Tuning a minibinder against a bacterial nucleotidyltransferase domain-containing protein

Target sequence: MTMLIQVDEHLATQEITPELLDYIVQKIVREINPQKIILFGSRARGDFRPDSDIDLFIVYDGEEPNRTVLRRLGHLLWGYPFGVDMIVNKPEQVRQNLEGRNPLYLYHIFQDGMVLYERR

Starting binder, 84 residues: SKKEELKELVEKIKELMRKYGSYDKEDVEEIIKLAKKMKELTAEDILDGMIEVAEKVLDSGNADDNAADILYAMLKIFEEDYLN

Predicted starting complex, target first:
């Protein structure tokens, strides 16, 4: 059984540069039209190792379930030499977790995170 | 050692999370129990966030299909920031 593997050559690198991040952001924006994309974790703080994952927090205000959206993004972005972990939240989930003062949201994402994309 | 005990607790939670998308109530209750033990040993605030999310899953059932991703992110942060 032979499957056609569609390789995005722009993603076929283990060097994580601002240019790679911008390309990933644009690919996500085209696929799901999110409200916001935030880089968080060690790469946003600047204390990463070369093999550290890219941690993305994605605010998605569309109607598809978050699990479905994550699966679509995984088909675009997983299986390349870099590691990427993604969290998809609806805006209401973001509000609830900020109001509840969840440390992941307050500090790691919204204080220490770097906004890579925000829809106007 | 305390660090080795924490590493064992982290691995137990990871094993429970490998049931991704099929958590039952007992699994979520065990995650909460283990996270509370880790909080007792370390006082790390990220564990409060993890416990709160897990408790919401327990209360609402399947209110949000991606809670596992959120819990895993918080566990990873604890592991990277405290155990490394």
């Amino acid at each position: 059984m032979t499957m056609l593997i569609q390789v995005d050559e722009h993603l076929a690198t283990q060097e994580i540069t601002p240019e790679l991040l911008d390309y990933i952001v644009q690919k996500i924006v085209r696929e799901i039209n999110p409200q916001k994309i935030i880089l968080f974790g060690s790469r946003a703080r600047g204390d990463f190792r070369p093999d550290s994952d890219i941690d993305l927090f994605i605010v998605y205000d569309g109607e598809e379930p978050n699990r479905t959206v994550l699966r679509r993004l995984g088909h675009l972005l997983w299986g390349y030499p870099f590691g990427v972990d993604m969290i998809v939240n609806k805006p209401e989930q973001v509000r609830q977790n900020l109001e509840g003062r969840n440390p992941l949201y307050l500090y790691h994402i919204f204080q220490d995170g770097m906004v890579l994309y925000e829809r106007r | 050692s305390k660090k080795e005990e924490l590493k064992e607790l982290v691995e137990k939670i990871k094993e429970l999370m490998r049931k991704y998308g099929s958590y039952d109530k007992e699994d979520v209750e065990e995650i909460i129990k283990l996270a509370k033990k880790m909080k007792e040993l370390t006082a790390e605030d990220i564990l409060d966030g993890m416990i709160e999310v897990a408790e919401k899953v327990l209360d609402s059932g399947n209110a949000d299909d991606n809670a596992a991703d959120i819990l895993y992110a918080m566990l990873k942060i604890f592991e990277e920031d405290y155990l490394n």

The site combines helical target residues (Q93, P103, L104, H108), strand residues (D55, D85, V88) and the loop residue N102. The binder meets it mainly with helices 3 and 4. All structures and binding changes here come from a computer model judging predicted interfaces, and none is measured. Every change is made in the binder, and the first running best is the starting design.

1. A73L enlarges a helix 4 alanine that only grazes the target's I87. What A73L does, basically, is reduce predicted binding. The model finds no reliable pose, so there are no new contacts to inspect. Leucine beside isoleucine is reasonable chemistry, but its branched shape may fit poorly as the helix currently sits. The running best stays.

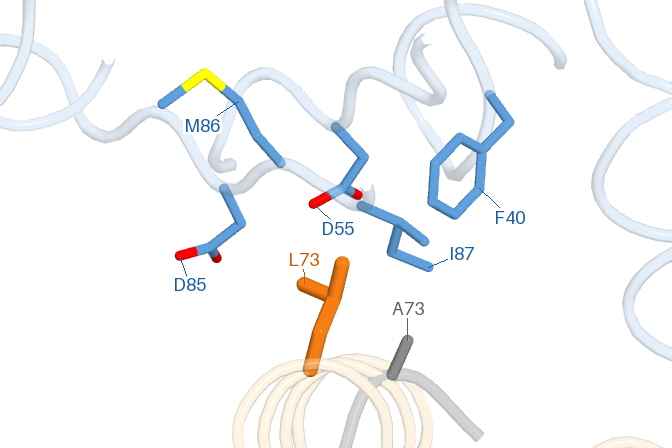
A73L beside target F40, D55, D85, M86 and I87, with the old side chain gray, the new one orange and target residues blue. Here and below, any dashes link polar atoms that lie close in one sampled model; the discussion ignores those that don't recur across predictions.

2. G21K, I46Q and D69S go in together. Loop residue G21 brushes the target's R67, I46 on helix 3 packs against its P103 and L104, and D69 on helix 4 lightly touches its L70 and I87. Set against the running best, the variant's predicted binding is far inferior, with no trustworthy pose. A polar glutamine on a hydrophobic patch is one suspect, as is adding lysine and removing an acid near an arginine, but their effects can't be separated.

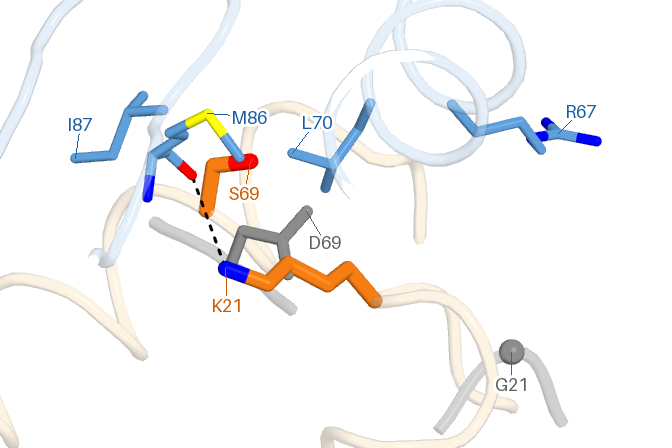
D69S and G21K with target R67, L70, M86 and I87.

3. I77G removes a helix 4 side chain that rests on the target's H108. Where I77G is made, the binder's computed affinity slips, and its placement becomes uncertain. Glycine has nothing to pack with and tends to destabilize helices, so either effect could be responsible.

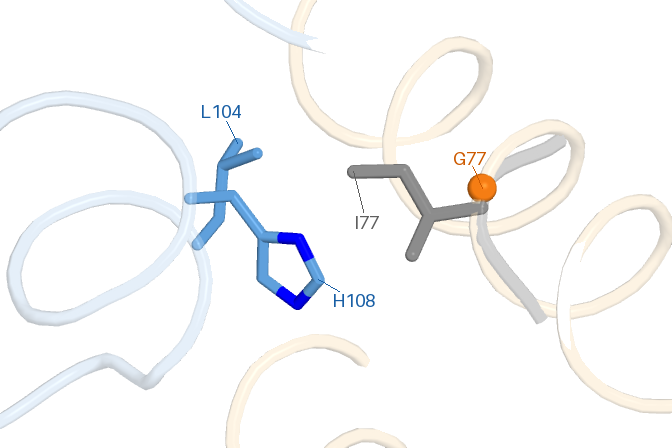
I77G near target L104 and H108, with the variant laid onto the earlier design's pose.

4. D64E lengthens a loop aspartate that hydrogen-bonds to the target's Q93. Introduce D64E and what you get is a decline in modelled binding, with no dependable pose. The charge is the same, so geometry is the likelier issue: an extra methylene may carry the carboxylate past its partner or disturb the entry into helix 4.

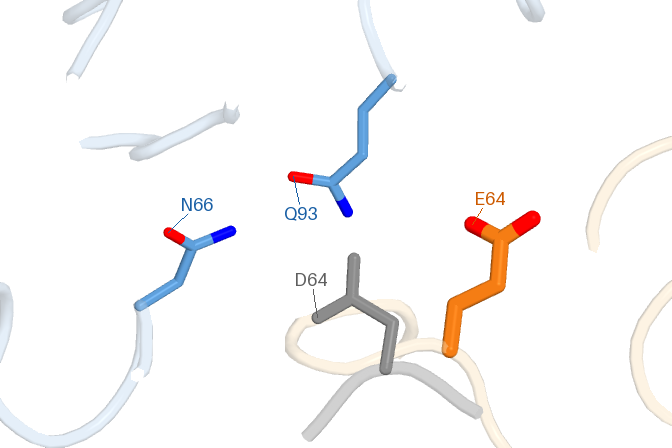
D64E with target N66 and Q93.

5. This trial combines I46Q, I77H and D81S. I46 sits on the target's P103 and L104, I77 packs against its H108, and D81, further along helix 4, just reaches that histidine. Note: the combination is expected to weaken the complex greatly. No convincing pose emerges. Making both isoleucines more polar probably erodes the hydrophobic contact, though no single change can be blamed.

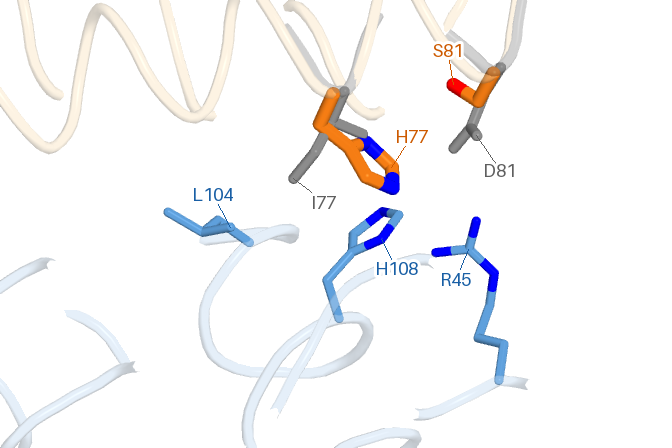
I77H and D81S near target R45, L104 and H108, with the variant laid onto the earlier design's pose.

6. D65F, M74E and K76A all lie on helix 4. D65 skims the target's R67, M74 packs on its L104, and K76 forms salt bridges with its D55 and D85. The variant is predicted to bind much less tightly than the running best, and the model can't settle on a pose. Plausibly it suffers both from putting a charge against leucine and from stripping the acidic patch of its partner. Six trials in, the starting design is still the running best.

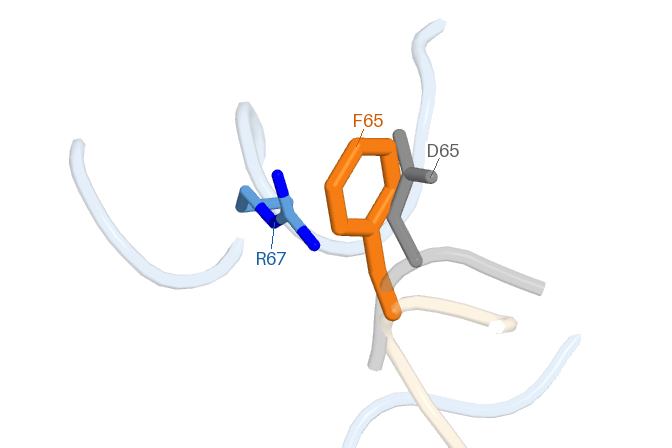
D65F beside target R67, with the variant laid onto the earlier design's pose.

7. I70V trims a methyl group from a helix 4 residue in loose contact with the target's I87, N89, L104 and Y105. What I70V does is boost predicted binding. The valine now packs properly against the target's I87. It keeps the branched, hydrophobic character of isoleucine, and its smaller size may let the helix seat more snugly. I70V is carried forward into the running best.

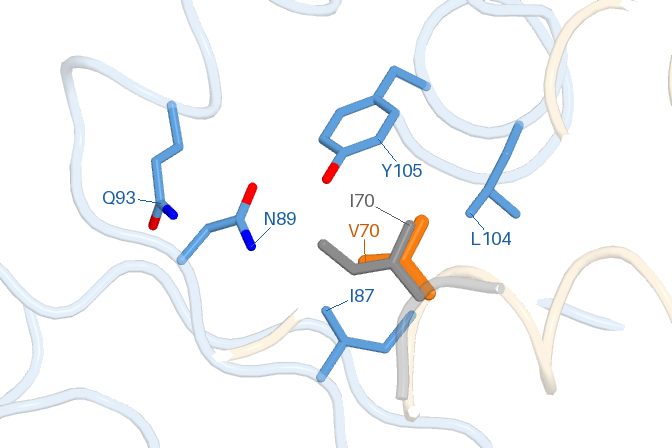
I70V among target I87, N89, Q93, L104 and Y105.

8. A73F puts an aromatic ring where alanine lightly touches the target's I87 and L104. Compared with the running best, its modelled binding comes out inferior. Yet the ring packs on the target's F40, D55, D85 and I87, and the binder's M74 gains contact with target N102. The added contacts don't explain the decline, although covering acidic groups with a nonpolar ring could carry a cost. The change is dropped.

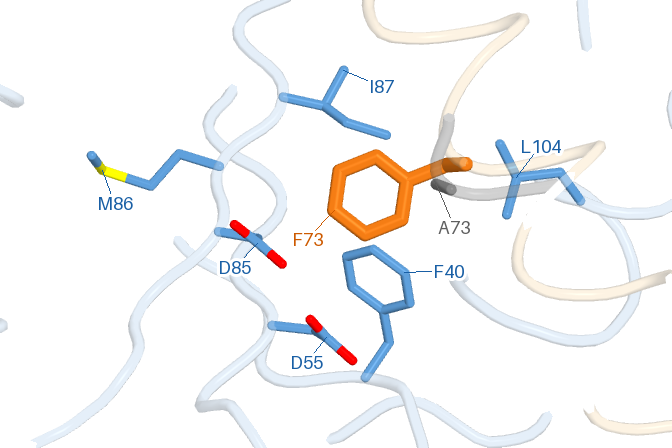
A73F with target F40, D55, D85, M86, I87 and L104.

9. V70F enlarges the valine that packs on the target's I87. With V70F, predicted affinity slips. The ring reaches the target's I87 and L104, but the binder shifts. Its D45 picks up target P103 and H108, and its I46 trades P103 for H108. Meanwhile its K76 loses the salt bridge to target D55, and its I77 comes off H108. The bulk probably levers helix 4 out of place, which fits valine also outdoing isoleucine here. V70 stays.

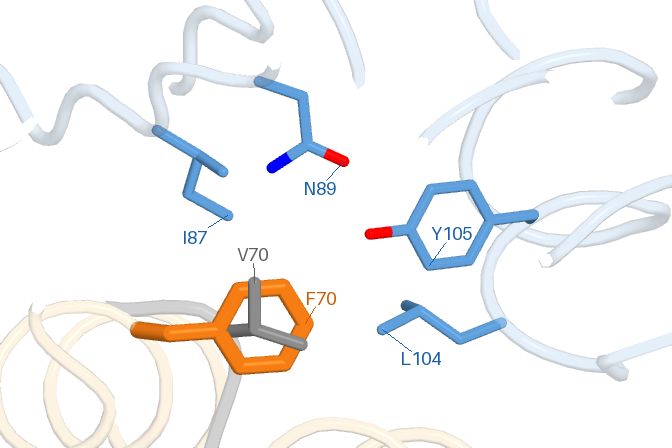
V70F with target I87, N89, L104 and Y105.

10. G61D, D65E and A73F are tried together. G61 is a loop residue with no steady target contact, D65 grazes the target's P65, N66, R67 and Q93, and A73 grazes its I87 and L104. Introduce these and you get a decline in computed binding. D61 makes no lasting contact, E65 only brushes target R67, and F73 lies on target F40, D55, D85 and I87. The binder's M74 gains target N102, but its I46 loses P103 and its V70 loses I87. The ring may be gaining contact at its neighbors' expense, though the other changes could contribute.

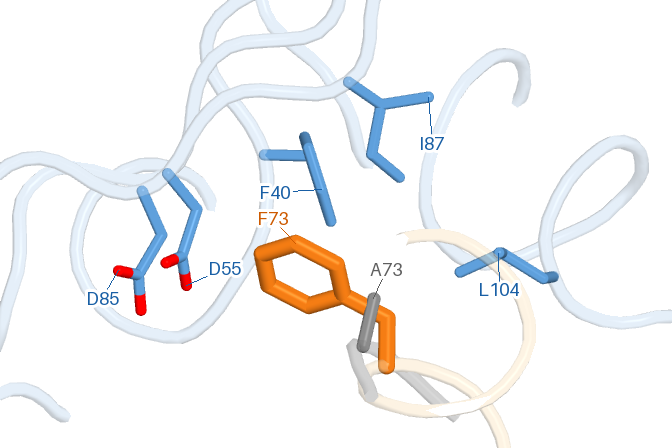
A73F with target F40, D55, D85, I87 and L104.

11. E52D, D65K and D69N each alter an acid. E52 on helix 3 just touches the target's G100, D65 sits lightly against its P65, N66, R67 and Q93, and D69 against its L70, M86 and I87. This set is expected to weaken the complex severely. D52 has no steady contact, K65 packs on target L70, and N69 hydrogen-bonds to the backbone of target M86. A likely explanation is that this end of helix 4 becomes too positive for the nearby target R67, outweighing the new contacts.

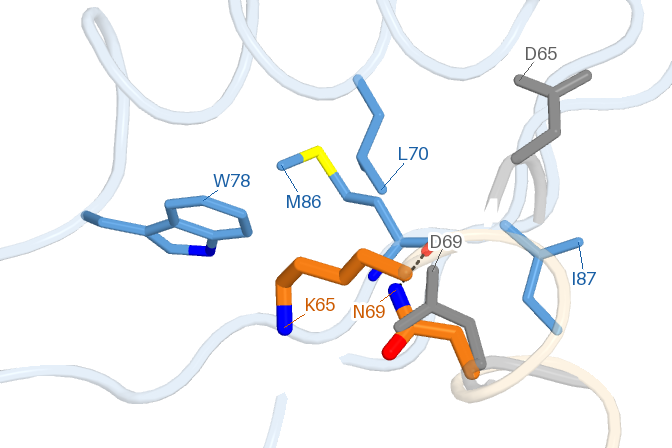
D65K and D69N with target L70, W78, M86 and I87, the old binder laid onto the new pose.

12. Next come Y20F, K76N and I77L. Loop residue Y20 has no steady target contact, K76 forms salt bridges with the target's D53, D55 and D85, and I77 packs on its H108. The resulting complex is predicted to be less tight than that of the running best. F20 still makes no regular contact and L77 keeps target H108, while N76 merely grazes target D85. The lost salt bridges are the most plausible cause, since asparagine has neither lysine's charge nor its reach. The I70V design remains the running best.

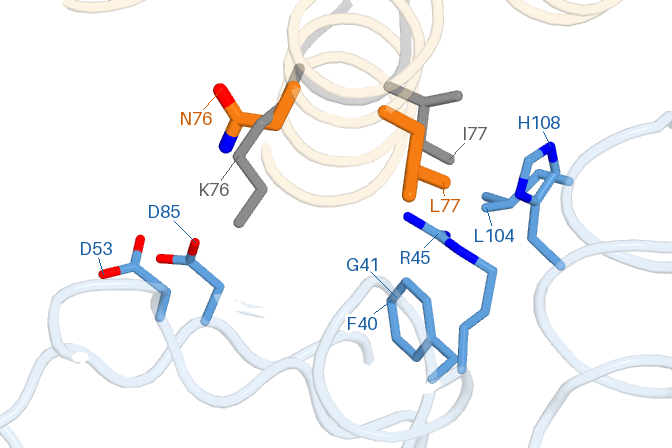
I77L and K76N with target F40, G41, R45, D53, D85, L104 and H108.

13. This trial joins I46F, D65E and A73F. I46 packs on the target's P103 and L104, D65 lightly touches its P65, N66, R67 and Q93, and A73 its I87 and L104. What the trio does, basically, is boost predicted binding. The pose shifts: F46 covers target P103, L104 and H108, E65 packs against R67, and F73 lies on F40, D85, M86 and I87. The binder's N66 now packs on target Q93, its D69 forms a salt bridge with R67, and its V70 moves from I87 to Y105.

D65E and A73F also appear in trial 10, so context matters. Perhaps the new pose accommodates F73 better, with the ring no longer packed on target D55. I46F is never tested alone and G61D is absent here, so the credit belongs to the combination. All three are carried forward.

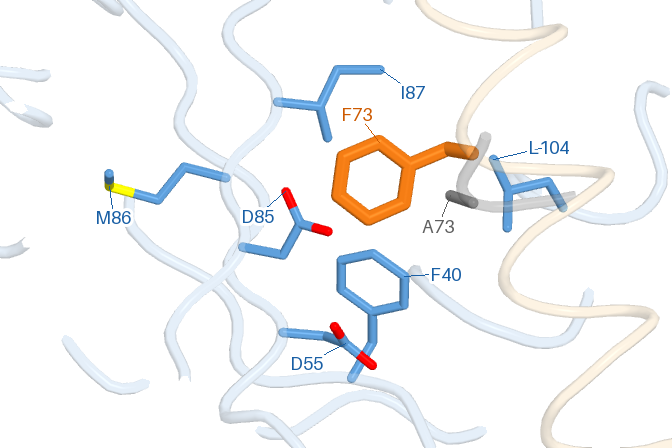
A73F with target F40, D55, D85, M86, I87 and L104.

14. Y72N replaces a helix 4 tyrosine that only skims the target's D85. Against the running best, its computed binding is far inferior. N72 has no steady target contact, the binder's D69 loses its salt bridge to target R67, and its I77 loses target F40 and L104. Tyrosine may be supporting the helix that presents those residues, and asparagine is both smaller and a poorer helix former. Y72 stays.

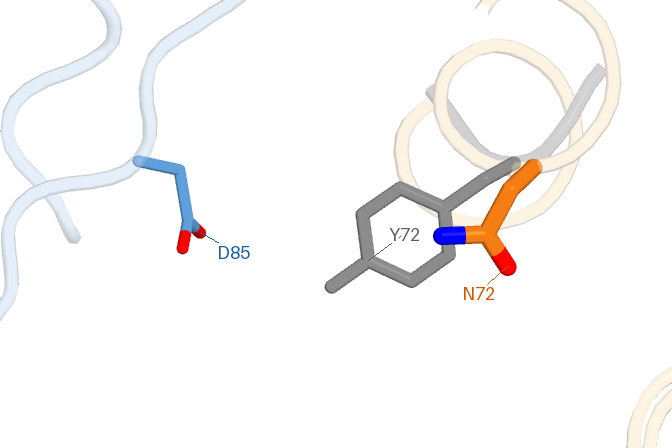
Y72N beside target D85.

15. D81G removes an aspartate near the end of helix 4 that now has a salt bridge with the target's R45 and a hydrogen bond to its H108. Where D81G is made, predicted affinity climbs. G81 makes no steady contact, and the binder's K76 stops packing on target D85. However, its K19 gains a salt bridge with D85, and its Y20 packs on target L70 and W78. Releasing the helix end may let the binder settle so that this distant loop engages. D81G joins the running best.

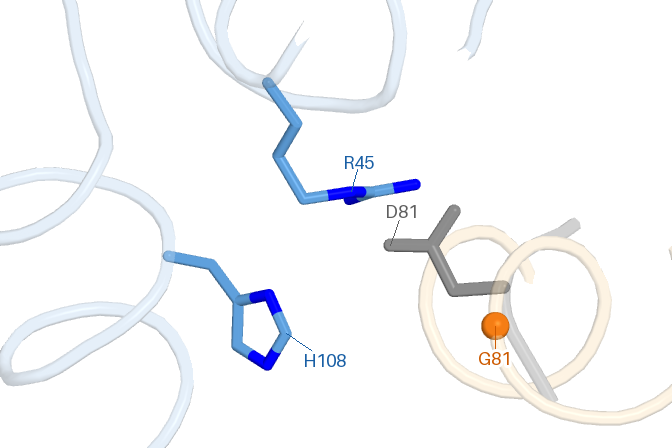
D81G with target R45 and H108.

16. V53R places a long, charged side chain on helix 3, where valine barely reaches the target's N102. Introduce V53R and you get a steep decline in modelled binding. R53 also only grazes target N102. The binder's N66 gains hydrogen bonds to target N97 and Y105, and its V70 packs on L104. But its K19, Y20 and G21 lose their polar links to target D85, the M86 backbone and R67, respectively. Arginine may tilt the binder and pull that loop away. V53 stays.

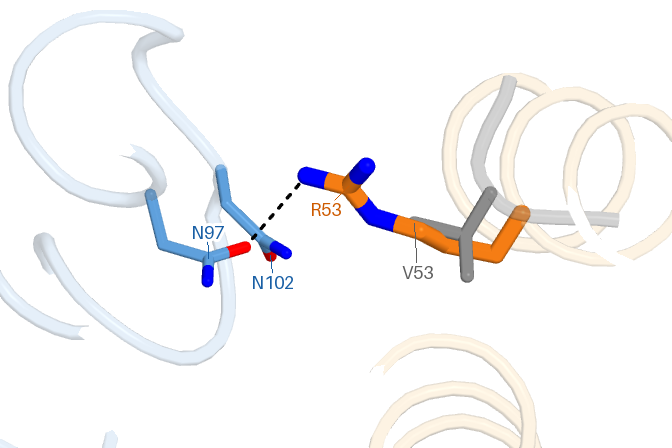
V53R with target N97 and N102.

17. G21D adds an acid to a loop glycine whose backbone hydrogen-bonds to the target's R67. Note: G21D is expected to weaken the complex. The backbone bond survives, and the binder's Y72 gains packing and a hydrogen bond with target D85. However, its K19 loses the salt bridge to D85, and its Y20 leaves target L70 and W78. An acid beside arginine looks attractive, but the loop probably depends on a shape that glycine adopts more easily. G21 stays.

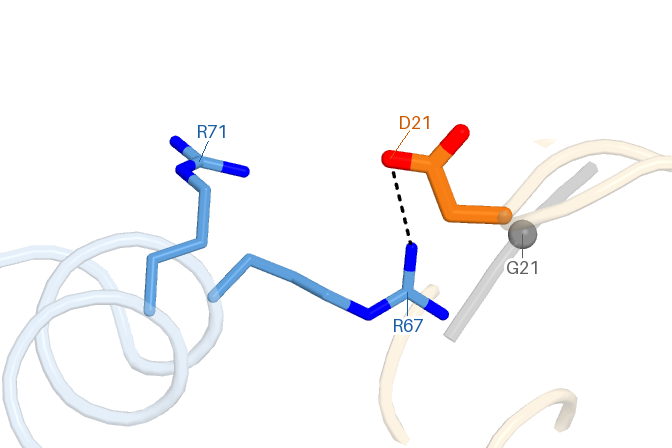
G21D with target R67 and R71.

18. G49S, N66V and E80I go in together. G49 on helix 3 brushes the target's P103. On helix 4, N66 hydrogen-bonds to the target's N89 and packs on its Q93, while E80 sits near the like-charged target D55. The variant is predicted to bind far less tightly than the running best, with no reliable pose. Valine can't make the side-chain hydrogen bond, and serine may crowd a close approach. Any benefit from removing the charge repulsion can't be seen in this combination.

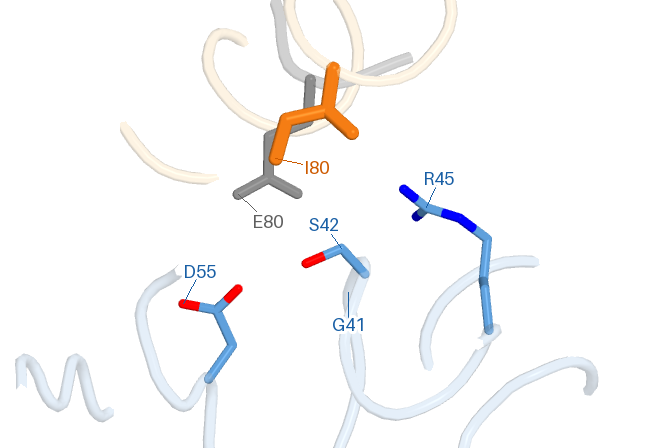
E80I near target G41, S42, R45 and D55, with the variant laid onto the earlier design's pose.

The overall best is the design from trial 15, carrying I46F, D65E, I70V, A73F and D81G. It is predicted to bind far better than the start, and its interface is modelled with confidence.

Final sequence: SKKEELKELVEKIKELMRKYGSYDKEDVEEIIKLAKKMKELTAEDFLDGMIEVAEKVLDSGNADENAADVLYFMLKIFEEGYLN

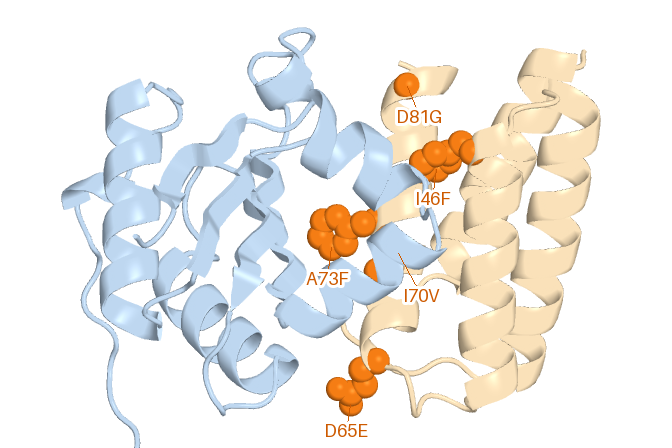
The whole final complex, with the target pale blue, the binder pale orange and side chains that differ from the start as orange spheres.

For this target, the predictions favor a hydrophobic center on the binder. F46, M74 and I77 cover the target's P103, L104 and H108, and a small V70 sits against its Y105. F73 lies over its F40 and I87, though that ring is favored only alongside I46F and D65E.

Around that center, they favor matched charges and polar groups: binder K76 for the target's D53, D55 and D85, acids at binder positions 65 and 69 for its R67, and binder N66 for its N89 and Q93. The binder's loop adds K19 against target D85 and Y20 against target L70 and W78, and it appears to benefit from glycine at both 21 and 81.

The predictions argue against polar replacements in the hydrophobic center, losing the charge at binder position 76, bulk at 70, arginine at 53 and lengthening D64. They also favor keeping Y72, despite its light contact with the target. The binder's E80 still sits near target D55, and whether replacing it alone would help remains untested.